# Antibody substitutions at a helix-and-loop surface of DinB

On the bacterial damage-inducible protein DinB, two helical stretches and the loops that follow them form a surface of mixed character, with aliphatic side chains set among glutamates, asparagines and serines. The antibody variable fragment described here was modelled over that surface. Every structure and outcome was computed, and none came from a binding experiment.

Target sequence: MNKLIERLDKAFSLTEDLVNGLTIQELALTLGDLPSNIIGEQVWCIVGARESYLQAIIHNEWIGFSCSLNDLSSHSSVMDSLETSSRSLMENIQSVELNDTQTDFLFTLLEHEVMHHGQLIRYMYGNKLTFPESWTKRYTV

Starting antibody: VH: QVQLVQSGAEVKKPGASVKVSCKAFGYTSTNSMVHWVRQAPGQGLEWVGWIVLSDGLTNYAQKFQGRVTMTRDTSISTAYMELSRLRSDDTAVYYCARKKGAKTLEYIWGQGTMVTVSS VL: DIQMTQSPSSVSASVGDRVTIACRASESVISNLNWYQQRPGKAPQLLIYAASSLASGVPSRFSGSGSGTDFTLTINSLQPEDFATYYCQQDYYIQWTFGGGTKLEIK

Co-folded model of the target and the binder:
Amino acid sequence: MNKLIERLDKAFSLTEDLVNGLTIQELALTLGDLPSNIIGEQVWCIVGARESYLQAIIHNEWIGFSCSLNDLSSHSSVMDSLETSSRSLMENIQSVELNDTQTDFLFTLLEHEVMHHGQLIRYMYGNKLTFPESWTKRYTV
Amino acid sequence: QVQLVQSGAEVKKPGASVKVSCKAFGYTSTNSMVHWVRQAPGQGLEWVGWIVLSDGLTNYAQKFQGRVTMTRDTSISTAYMELSRLRSDDTAVYYCARKKGAKTLEYIWGQGTMVTVSS
Amino acid sequence: DIQMTQSPSSVSASVGDRVTIACRASESVISNLNWYQQRPGKAPQLLIYAASSLASGVPSRFSGSGSGTDFTLTINSLQPEDFATYYCQQDYYIQWTFGGGTKLEIK
């Protein structure tokens, strides 16, 4: 459990580092000429998953996807959502015994966020954007 | 729909224990949690803890840690809350609450069990 | 622990009035905020869940609004059966917390 929590915290910090280094205009970028959503929508999905899997842990069952981030045109709103979703999850789980079902939700959340990191690497390269140092240390970028 | 029926009123002396039951009728799911909440006369609502029905995992409010034990018997769809070393300020109505069904955020409550602790 | 603060603690109103009750969380609960009605001698009954969703069988004169830390229960056109105590409750954290209650009394 402690190692899973550490890995979640590291993944969450990586997302914050990436988004903090982007402008609001860069959050609106797509994957070049390929059909895609925007970087901001990738982040919206990350926030929503954090919130939805926390709900699943609190209620001991999956109750559906939802996301409170509703303003992708404000960099501070996006960052506040990342920071709040990270803090809320950690406050709920770090001092509480969890069962196997709840632990599976945490593994699924970690997998989901790292999957989005893989997609975001493509967006960063496709738009010739510079990675933060934490990403070059964590990933071969 | 889930319907919750609790055991009857109890009168206890200080130092005794009480065990309150909460039986579910209708749709029941073992992945549900049962919450226990109490209300002293003329006072607000105070959360006691929860139990996960499928595996018996519990979480108790710090105030009750060491005095409360929550258990369940899924074969009869019943959750239990036992409070030990009773004192007069444990006098309250004790409620159970749980989800109305799967994948909902709606809660339904039992009718309450009055526990009176008097010397 | 997260604290839930209700205001006012009591309010006097007449049948037909519009009443609002406020609930403030000490930390964000996003939209995981429930409202309950409790009539004297009865169990609490869920009115609003997820900040603004009306529970099954609850009259449409009840509504909830807000997100984050600030929430409001509104009762439009009070009826005689609405005189009760109202509680907010958060279920965003693994441990529940209730507000102190608001007693709605007939004027």
């Amino acid at each position: 459990m402690n190692k899973l929590i550490e890995r979640l915290d590291k993944a969450f910090s990586l997302t914050e580092d990436l988004v903090n280094g982007l402008t609001i205009q860069e959050l609106a970028l797509t994957l070049g000429d390929l059909p895609s959503n925007i970087i901001g929508e990738q982040v919206w999905c990350i926030v929503g998953a954090r919130e939805s899997y926390l709900q699943a842990i609190i209620h001991n069952e999956w109750i559906g996807f939802s996301c409170s981030l509703n303003d992708l045109s404000s960099h501070s709103s996006v960052m506040d959502s990342l920071e709040t979703s990270s803090r809320s999850l950690m406050e709920n789980i770090q001092s509480v015994e969890l069962n196997d079902t709840q632990t599976d939700f945490l593994f699924t959340l970690l997998e989901h966020e790292v999957m989005h990191h893989g997609q975001l690497i493509r967006y960063m390269y496709g738009n010739k954007l510079t990675f933060p140092e934490s990403w070059t240390k964590r990933y071969t970028v | 729909q889930v319907q919750l029926v609790q055991s009857g009123a109890e009168v206890k002396k200080p130092g005794a224990s009480v065990k309150v039951s909460c039986k579910a009728f209708g749709y029941t799911s073992t992945n549900s949690m049962v919450h226990w909440v109490r209300q002293a006369p003329g006072q607000g609502l105070e959360w006691v803890g929860w139990i996960v029905l499928s595996d018996g995992l519990t979480n108790y409010a710090q105030k009750f840690q060491g005095r409360v034990t929550m258990t369940r018997d899924t074969s009869i769809s019943t959750a239990y809350m036992e409070l030990s070393r009773l004192r007069s300020d444990d006098t309250a109505v004790y409620y159970c609450a749980r989800k109305k069904g799967a994948k909902t955020l709606e809660y339904i409550w039992g009718q309450g069990t009055m526990v009176t602790v008097s010397s | 622990d997260i604290q839930m603060t209700q205001s006012p603690s009591s309010v006097s109103a007449s049948v037909g009035d519009r009443v609002t009750i406020a609930c403030r969380a000490s930390e964000s609960v996003i939209s995981n905020l429930n409202w309950y009605q409790q009539r004297p001698g009865k169990a609490p009954q869920l009115l609003i869940y997820a900040a603004s969703s009306l529970a099954s069988g609850v009259p449409s004169r009840f509504s909830g609004s807000g997100s984050g830390t600030d929430f409001t229960l509104t009762i439009n056109s009070l009826q005689p059966e609405d005189f009760a105590t109202y509680y907010c409750q958060q279920d965003y954290y693994i441990q529940w917390t209730f507000g102190g209650g608001t007693k709605l009394e007939i004027k």

The prefixes H: and L: mark the heavy and light chains, and unprefixed residues belong to DinB. Numbering runs sequentially along each chain. Each design was compared with the reference, the best antibody up to that point, and only improvements were carried forward.

## 1. L:S28V

L:Ser28, in the antibody loop CDR-L1, only grazed Thr84 on a target helix. Valine was predicted to boost binding and entered the reference. It rested against Thr84, probably because its branched hydrocarbon offered the threonine more nonpolar surface.

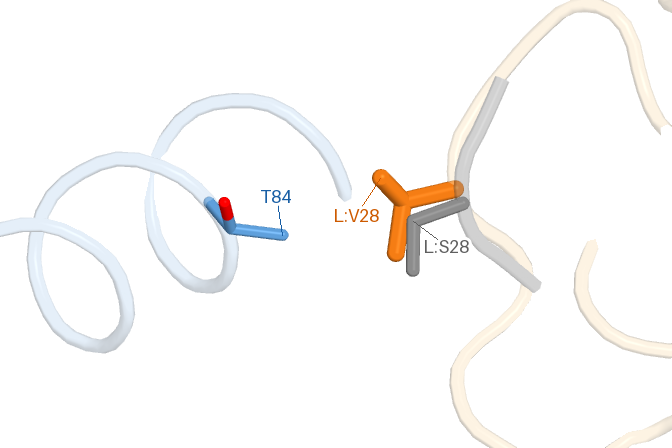
L:S28V beside Thr84, with the old side chain in gray, the new one in orange and the target in blue. The close-ups each come from a single predicted structure, whose polar contacts are dashed; the text goes by what most predictions agree on, which may be fewer bonds.

## 2. H:V52G

H:Val52 in CDR-H2 lay against the loop residue Asn60. Glycine made a far poorer predicted binder. The complex could not be modelled reliably, but removing the side chain may have left a gap and loosened the antibody loop.

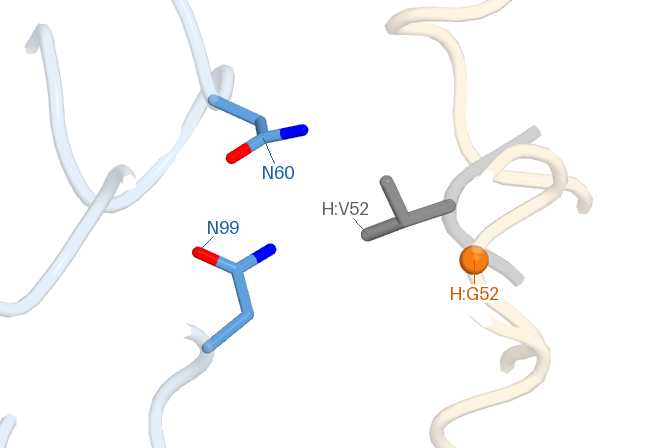
H:V52G with Asn60 and Asn99.

## 3. H:L57Y

H:Leu57, also in CDR-H2, covered the target loop at Glu97, Leu98 and Asn99. The tyrosine design was inferior by the score. Its ring reached the same residues, and L:Ile94 added packing against Asn92, so the contacts left the decline unexplained.

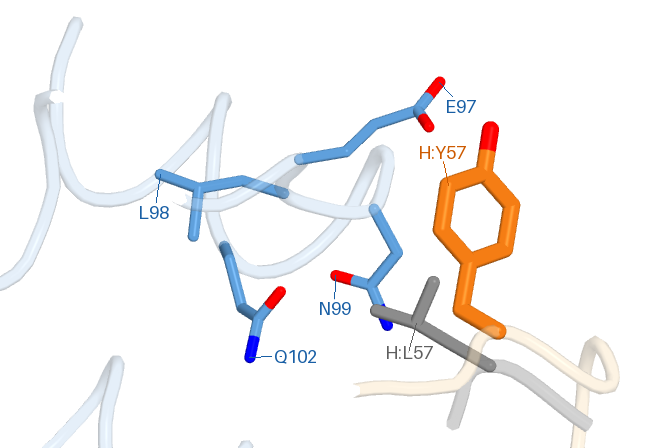
H:L57Y alongside Glu97, Leu98, Asn99 and Gln102.

## 4. H:K99R

In the reference, H:Lys99 of CDR-H3 leaned on His59 and formed a salt bridge with Glu61. Arginine left predicted binding about the same. It preserved both interactions and added packing against Glu61, while H:Met33 reached Ile58. The shared positive charge may have mattered more than the extra contact.

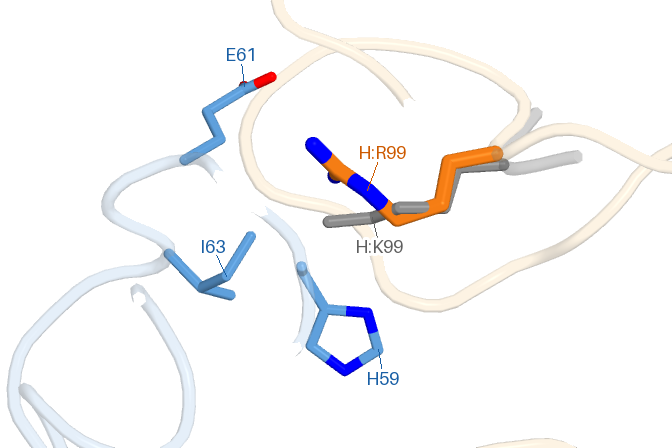
H:K99R with His59, Glu61 and Ile63.

## 5. H:K103S

H:Lys103 in CDR-H3 made a backbone hydrogen bond to Glu61. Serine was predicted to diminish binding sharply, and no dependable binding geometry emerged. Since serine can make the same backbone bond, lysine's length or positive charge may have been useful beside the glutamate.

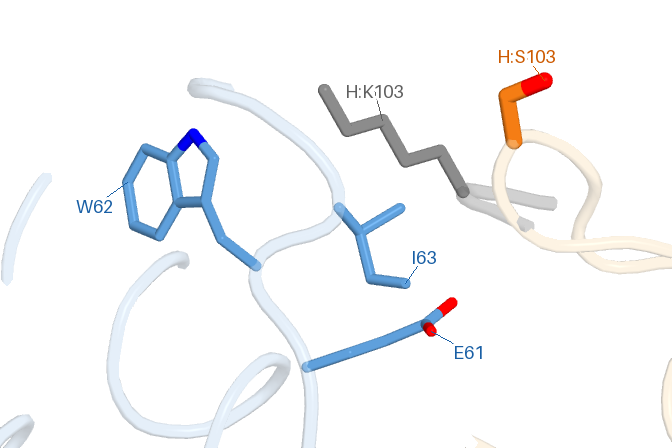
H:K103S laid onto the reference pose, with Glu61, Trp62 and Ile63.

## 6. L:I94S

L:Ile94 in CDR-L3 combined a backbone hydrogen bond to Asn92 with packing against Val96. By the score, serine was far inferior. The antibody's placement became uncertain, plausibly because a small polar group could not replace the hydrophobic contact with Val96.

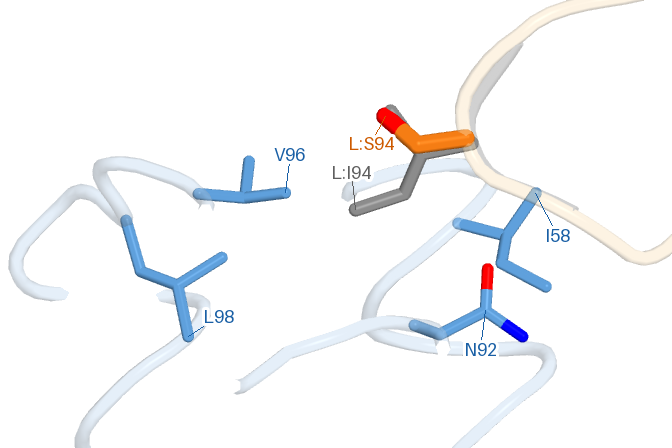
L:I94S laid onto the reference pose, with Ile58, Asn92, Val96 and Leu98.

## 7. L:D91T

L:Asp91 in CDR-L3 had only marginal contact with Ile58 and His59. Threonine gave a poorer predicted binder. It brushed Gln55 and Ile58, while L:Tyr92 gained contact with Gln55. These small shifts offered no clear explanation.

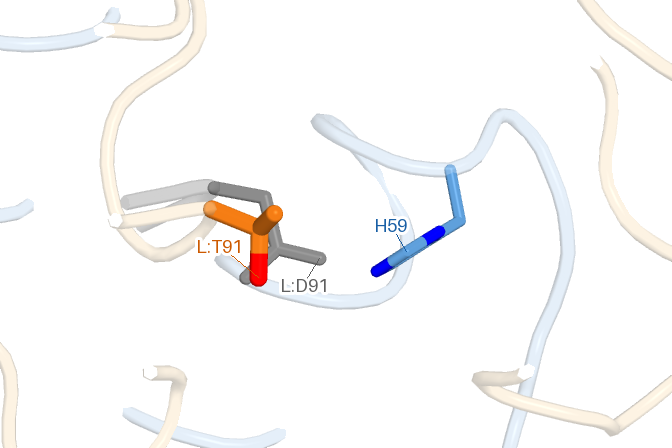
L:D91T near His59.

## 8. H:A102Q

H:Ala102 in CDR-H3 sat just within reach of Glu61. With glutamine, the score was essentially unchanged. The longer side chain still only skimmed Glu61, suggesting that it found no useful partner.

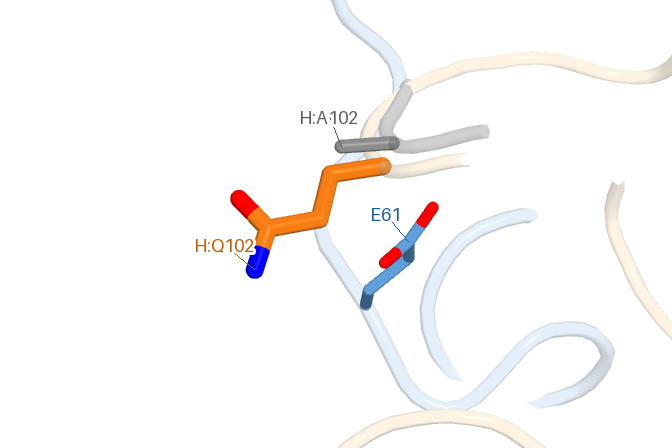
L-shaped or compact, side chains are compared for H:A102Q beside Glu61.

## 9. L:E27H

L:Glu27 in CDR-L1 placed its negative charge close to that of Glu91. Histidine was superior by the score, and this design became the reference. L:His27 hardly touched Glu91, so relief of charge repulsion was the likely benefit. Elsewhere, H:Tyr107 gained packing against His59.

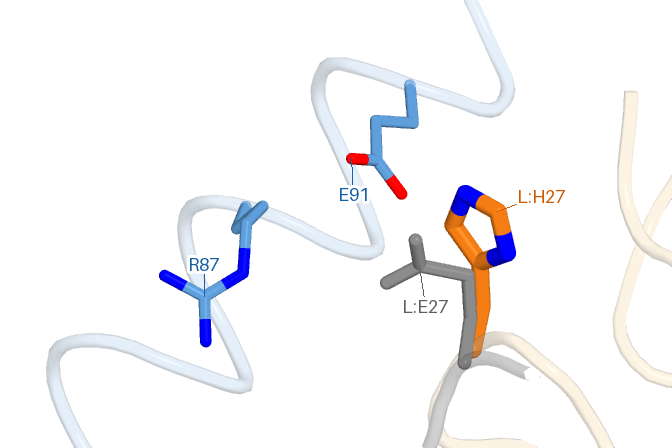
L:E27H with Arg87 and Glu91.

## 10. H:M33V

H:Met33 in CDR-H1 lay across His59 and Asn60. Substituting valine was predicted to diminish binding. It made only glancing contact with Ile58, His59 and Asn60, although H:Val52 settled against Asn60. Valine was probably too short to fill methionine's space.

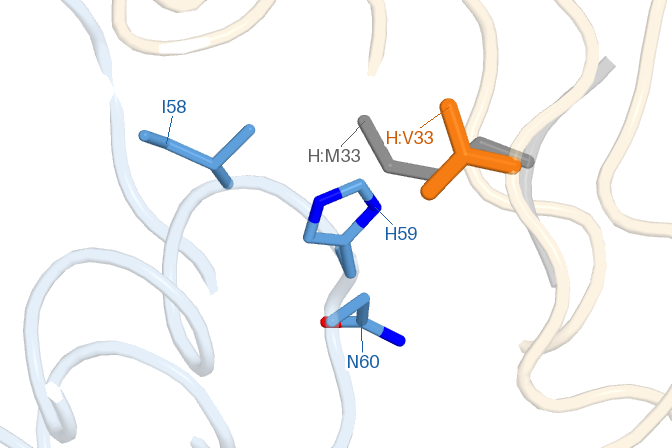
H:M33V facing Ile58, His59 and Asn60.

## 11. L:Y93T

L:Tyr93 in CDR-L3 hydrogen-bonded to Glu91 and rested on both Glu91 and Asn92. The threonine design was a poorer predicted binder. L:Thr93 retained only Asn92, presumably lacking the reach for Glu91. Among other shifts, L:Tyr92 exchanged its backbone hydrogen bond to Asn92 for a hydrogen bond to Ser88.

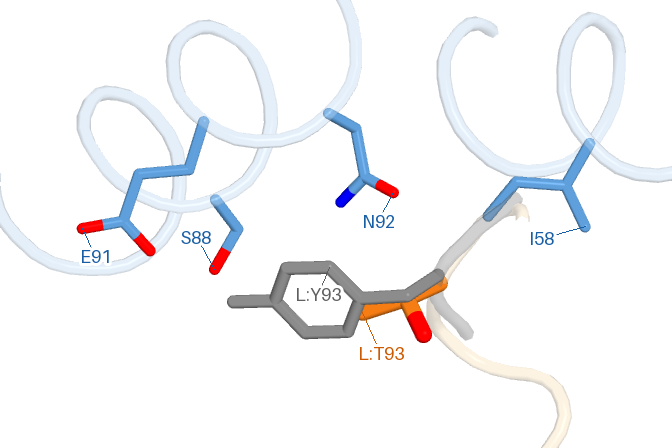
L:Y93T with Ile58, Ser88, Glu91 and Asn92.

## 12. H:M33F

Phenylalanine replaced the flexible H:Met33, which touched His59 and Asn60. The result was far inferior by the score. The ring met Ile58 and Asn60 but not His59, and H:Lys99 also lost its packing there. Together with the valine result, this suggested a site needing both reach and flexibility.

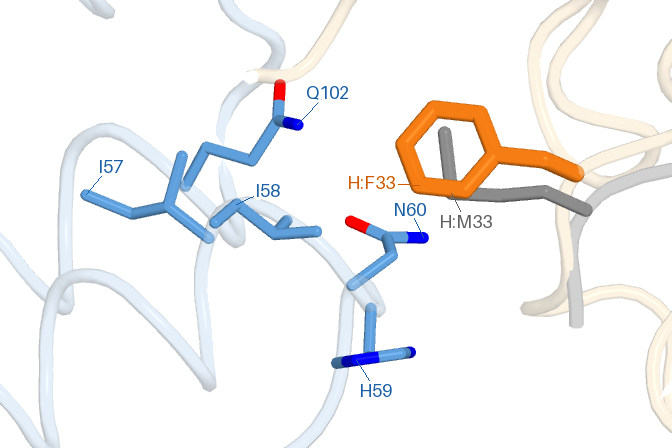
H:M33F among Ile57, Ile58, His59, Asn60 and Gln102.

## 13. L:I94M

Methionine took the place of L:Ile94, the partner of Asn92 and Val96. Predicted binding held about level. Both the backbone hydrogen bond and the Val96 packing survived. Given the serine result, hydrophobic bulk seemed more important here than exact shape.

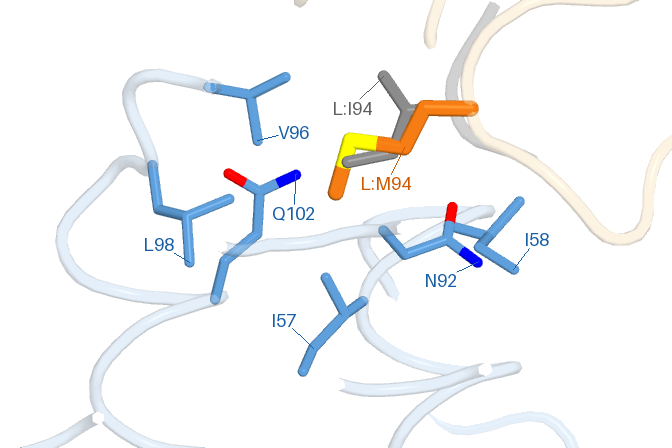
L:I94M among Ile57, Ile58, Asn92, Val96, Leu98 and Gln102.

## 14. H:K103Y

This design put tyrosine in place of H:Lys103, which had a backbone hydrogen bond to Glu61. It was predicted to diminish binding. That bond persisted, pointing to a side-chain effect, perhaps the loss of positive charge near the glutamate.

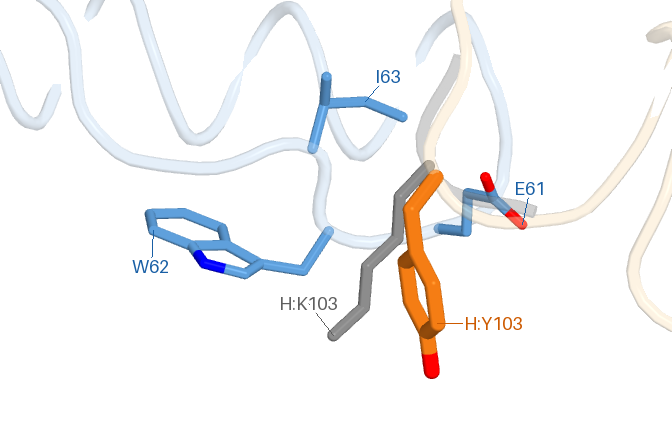
H:K103Y beside Glu61, Trp62 and Ile63.

## 15. L:Y93L

L:Tyr93, which engaged Glu91 and Asn92, was changed to leucine. A far poorer predicted binder resulted. Like threonine, leucine kept Asn92 and lost Glu91, suggesting that tyrosine's far-reaching hydroxyl mattered. L:Tyr92 gained a hydrogen bond to Ser88 and L:Ile30 parted from Ser68, but why leucine fared worse than threonine remained unclear.

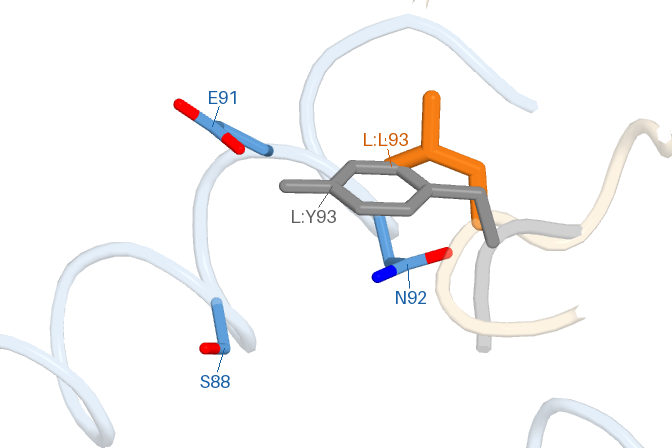
L:Y93L with Ser88, Glu91 and Asn92.

## 16. H:K103W

Tryptophan was substituted for H:Lys103 beside Glu61. The design was greatly inferior by the score, although the backbone hydrogen bond remained. Serine, tyrosine and tryptophan all removed the positive charge, a plausible common cause, but the contacts did not explain the differing penalties.

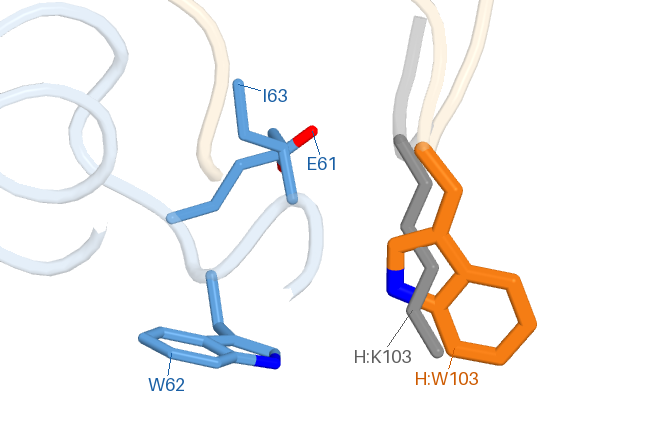
H:K103W beside Glu61, Trp62 and Ile63.

## 17. L:N32Y

L:Asn32 in CDR-L1 formed a hydrogen bond with Gln55. Tyrosine was predicted to boost binding and was kept. It lay against Gln55 and hydrogen-bonded to Ser66, and this bridge from helix to loop probably supplied the gain. Elsewhere, H:Lys99 gained a hydrogen bond to His59, H:Val52 met Asn60 and L:Ile30 met Glu51, while H:Tyr107 lost its packing against His59.

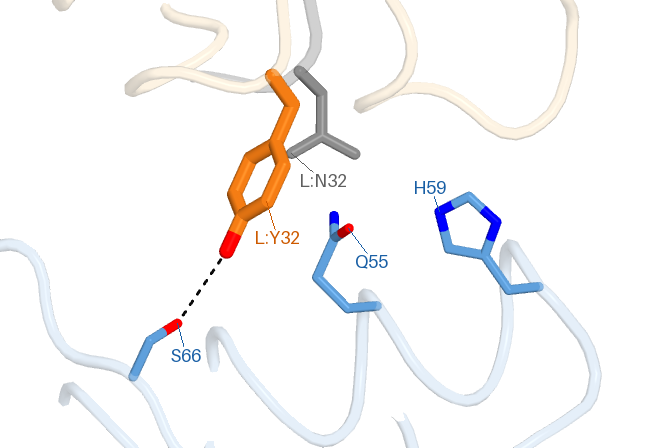
L:N32Y with Gln55, His59 and Ser66.

## What DinB asked of a binder

The best design carried L:E27H/S28V/N32Y, all in CDR-L1. It was a far better predicted binder than the starting antibody, and its interface was modelled with confidence.

Final antibody: VH: QVQLVQSGAEVKKPGASVKVSCKAFGYTSTNSMVHWVRQAPGQGLEWVGWIVLSDGLTNYAQKFQGRVTMTRDTSISTAYMELSRLRSDDTAVYYCARKKGAKTLEYIWGQGTMVTVSS VL: DIQMTQSPSSVSASVGDRVTIACRASHVVISYLNWYQQRPGKAPQLLIYAASSLASGVPSRFSGSGSGTDFTLTINSLQPEDFATYYCQQDYYIQWTFGGGTKLEIK

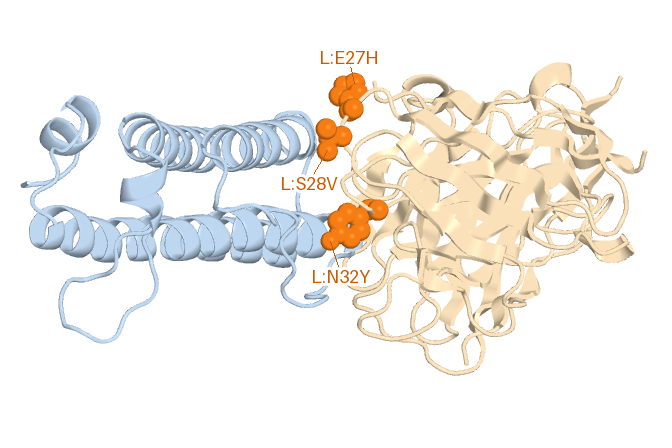
The final complex, with DinB in pale blue, the antibody in pale orange and the side chains of L:E27H/S28V/N32Y as orange spheres.

Along the target's helices, the predictions favored histidine over a negative charge at L:27 near Glu91, a small hydrophobic side chain at L:28 against Thr84, and a tyrosine at L:32 spanning Gln55 and Ser66. They also favored keeping L:Tyr93 for its hydrogen bond to Glu91, and isoleucine or methionine at L:94 against Val96.

Over the target's loops, the predictions preferred the long, flexible H:Met33 at His59 and Asn60, the aliphatic H:Val52 and H:Leu57, and positive charge near Glu61, supplied by H:Lys103 and by lysine or arginine at H:99.

They disfavored shrinking the packing residues at H:33, H:52, L:93 and L:94, and introducing aromatic rings at H:33, H:57 and H:103. They also favored retaining L:Asp91, a reminder that a lightly contacting residue can still be costly to replace.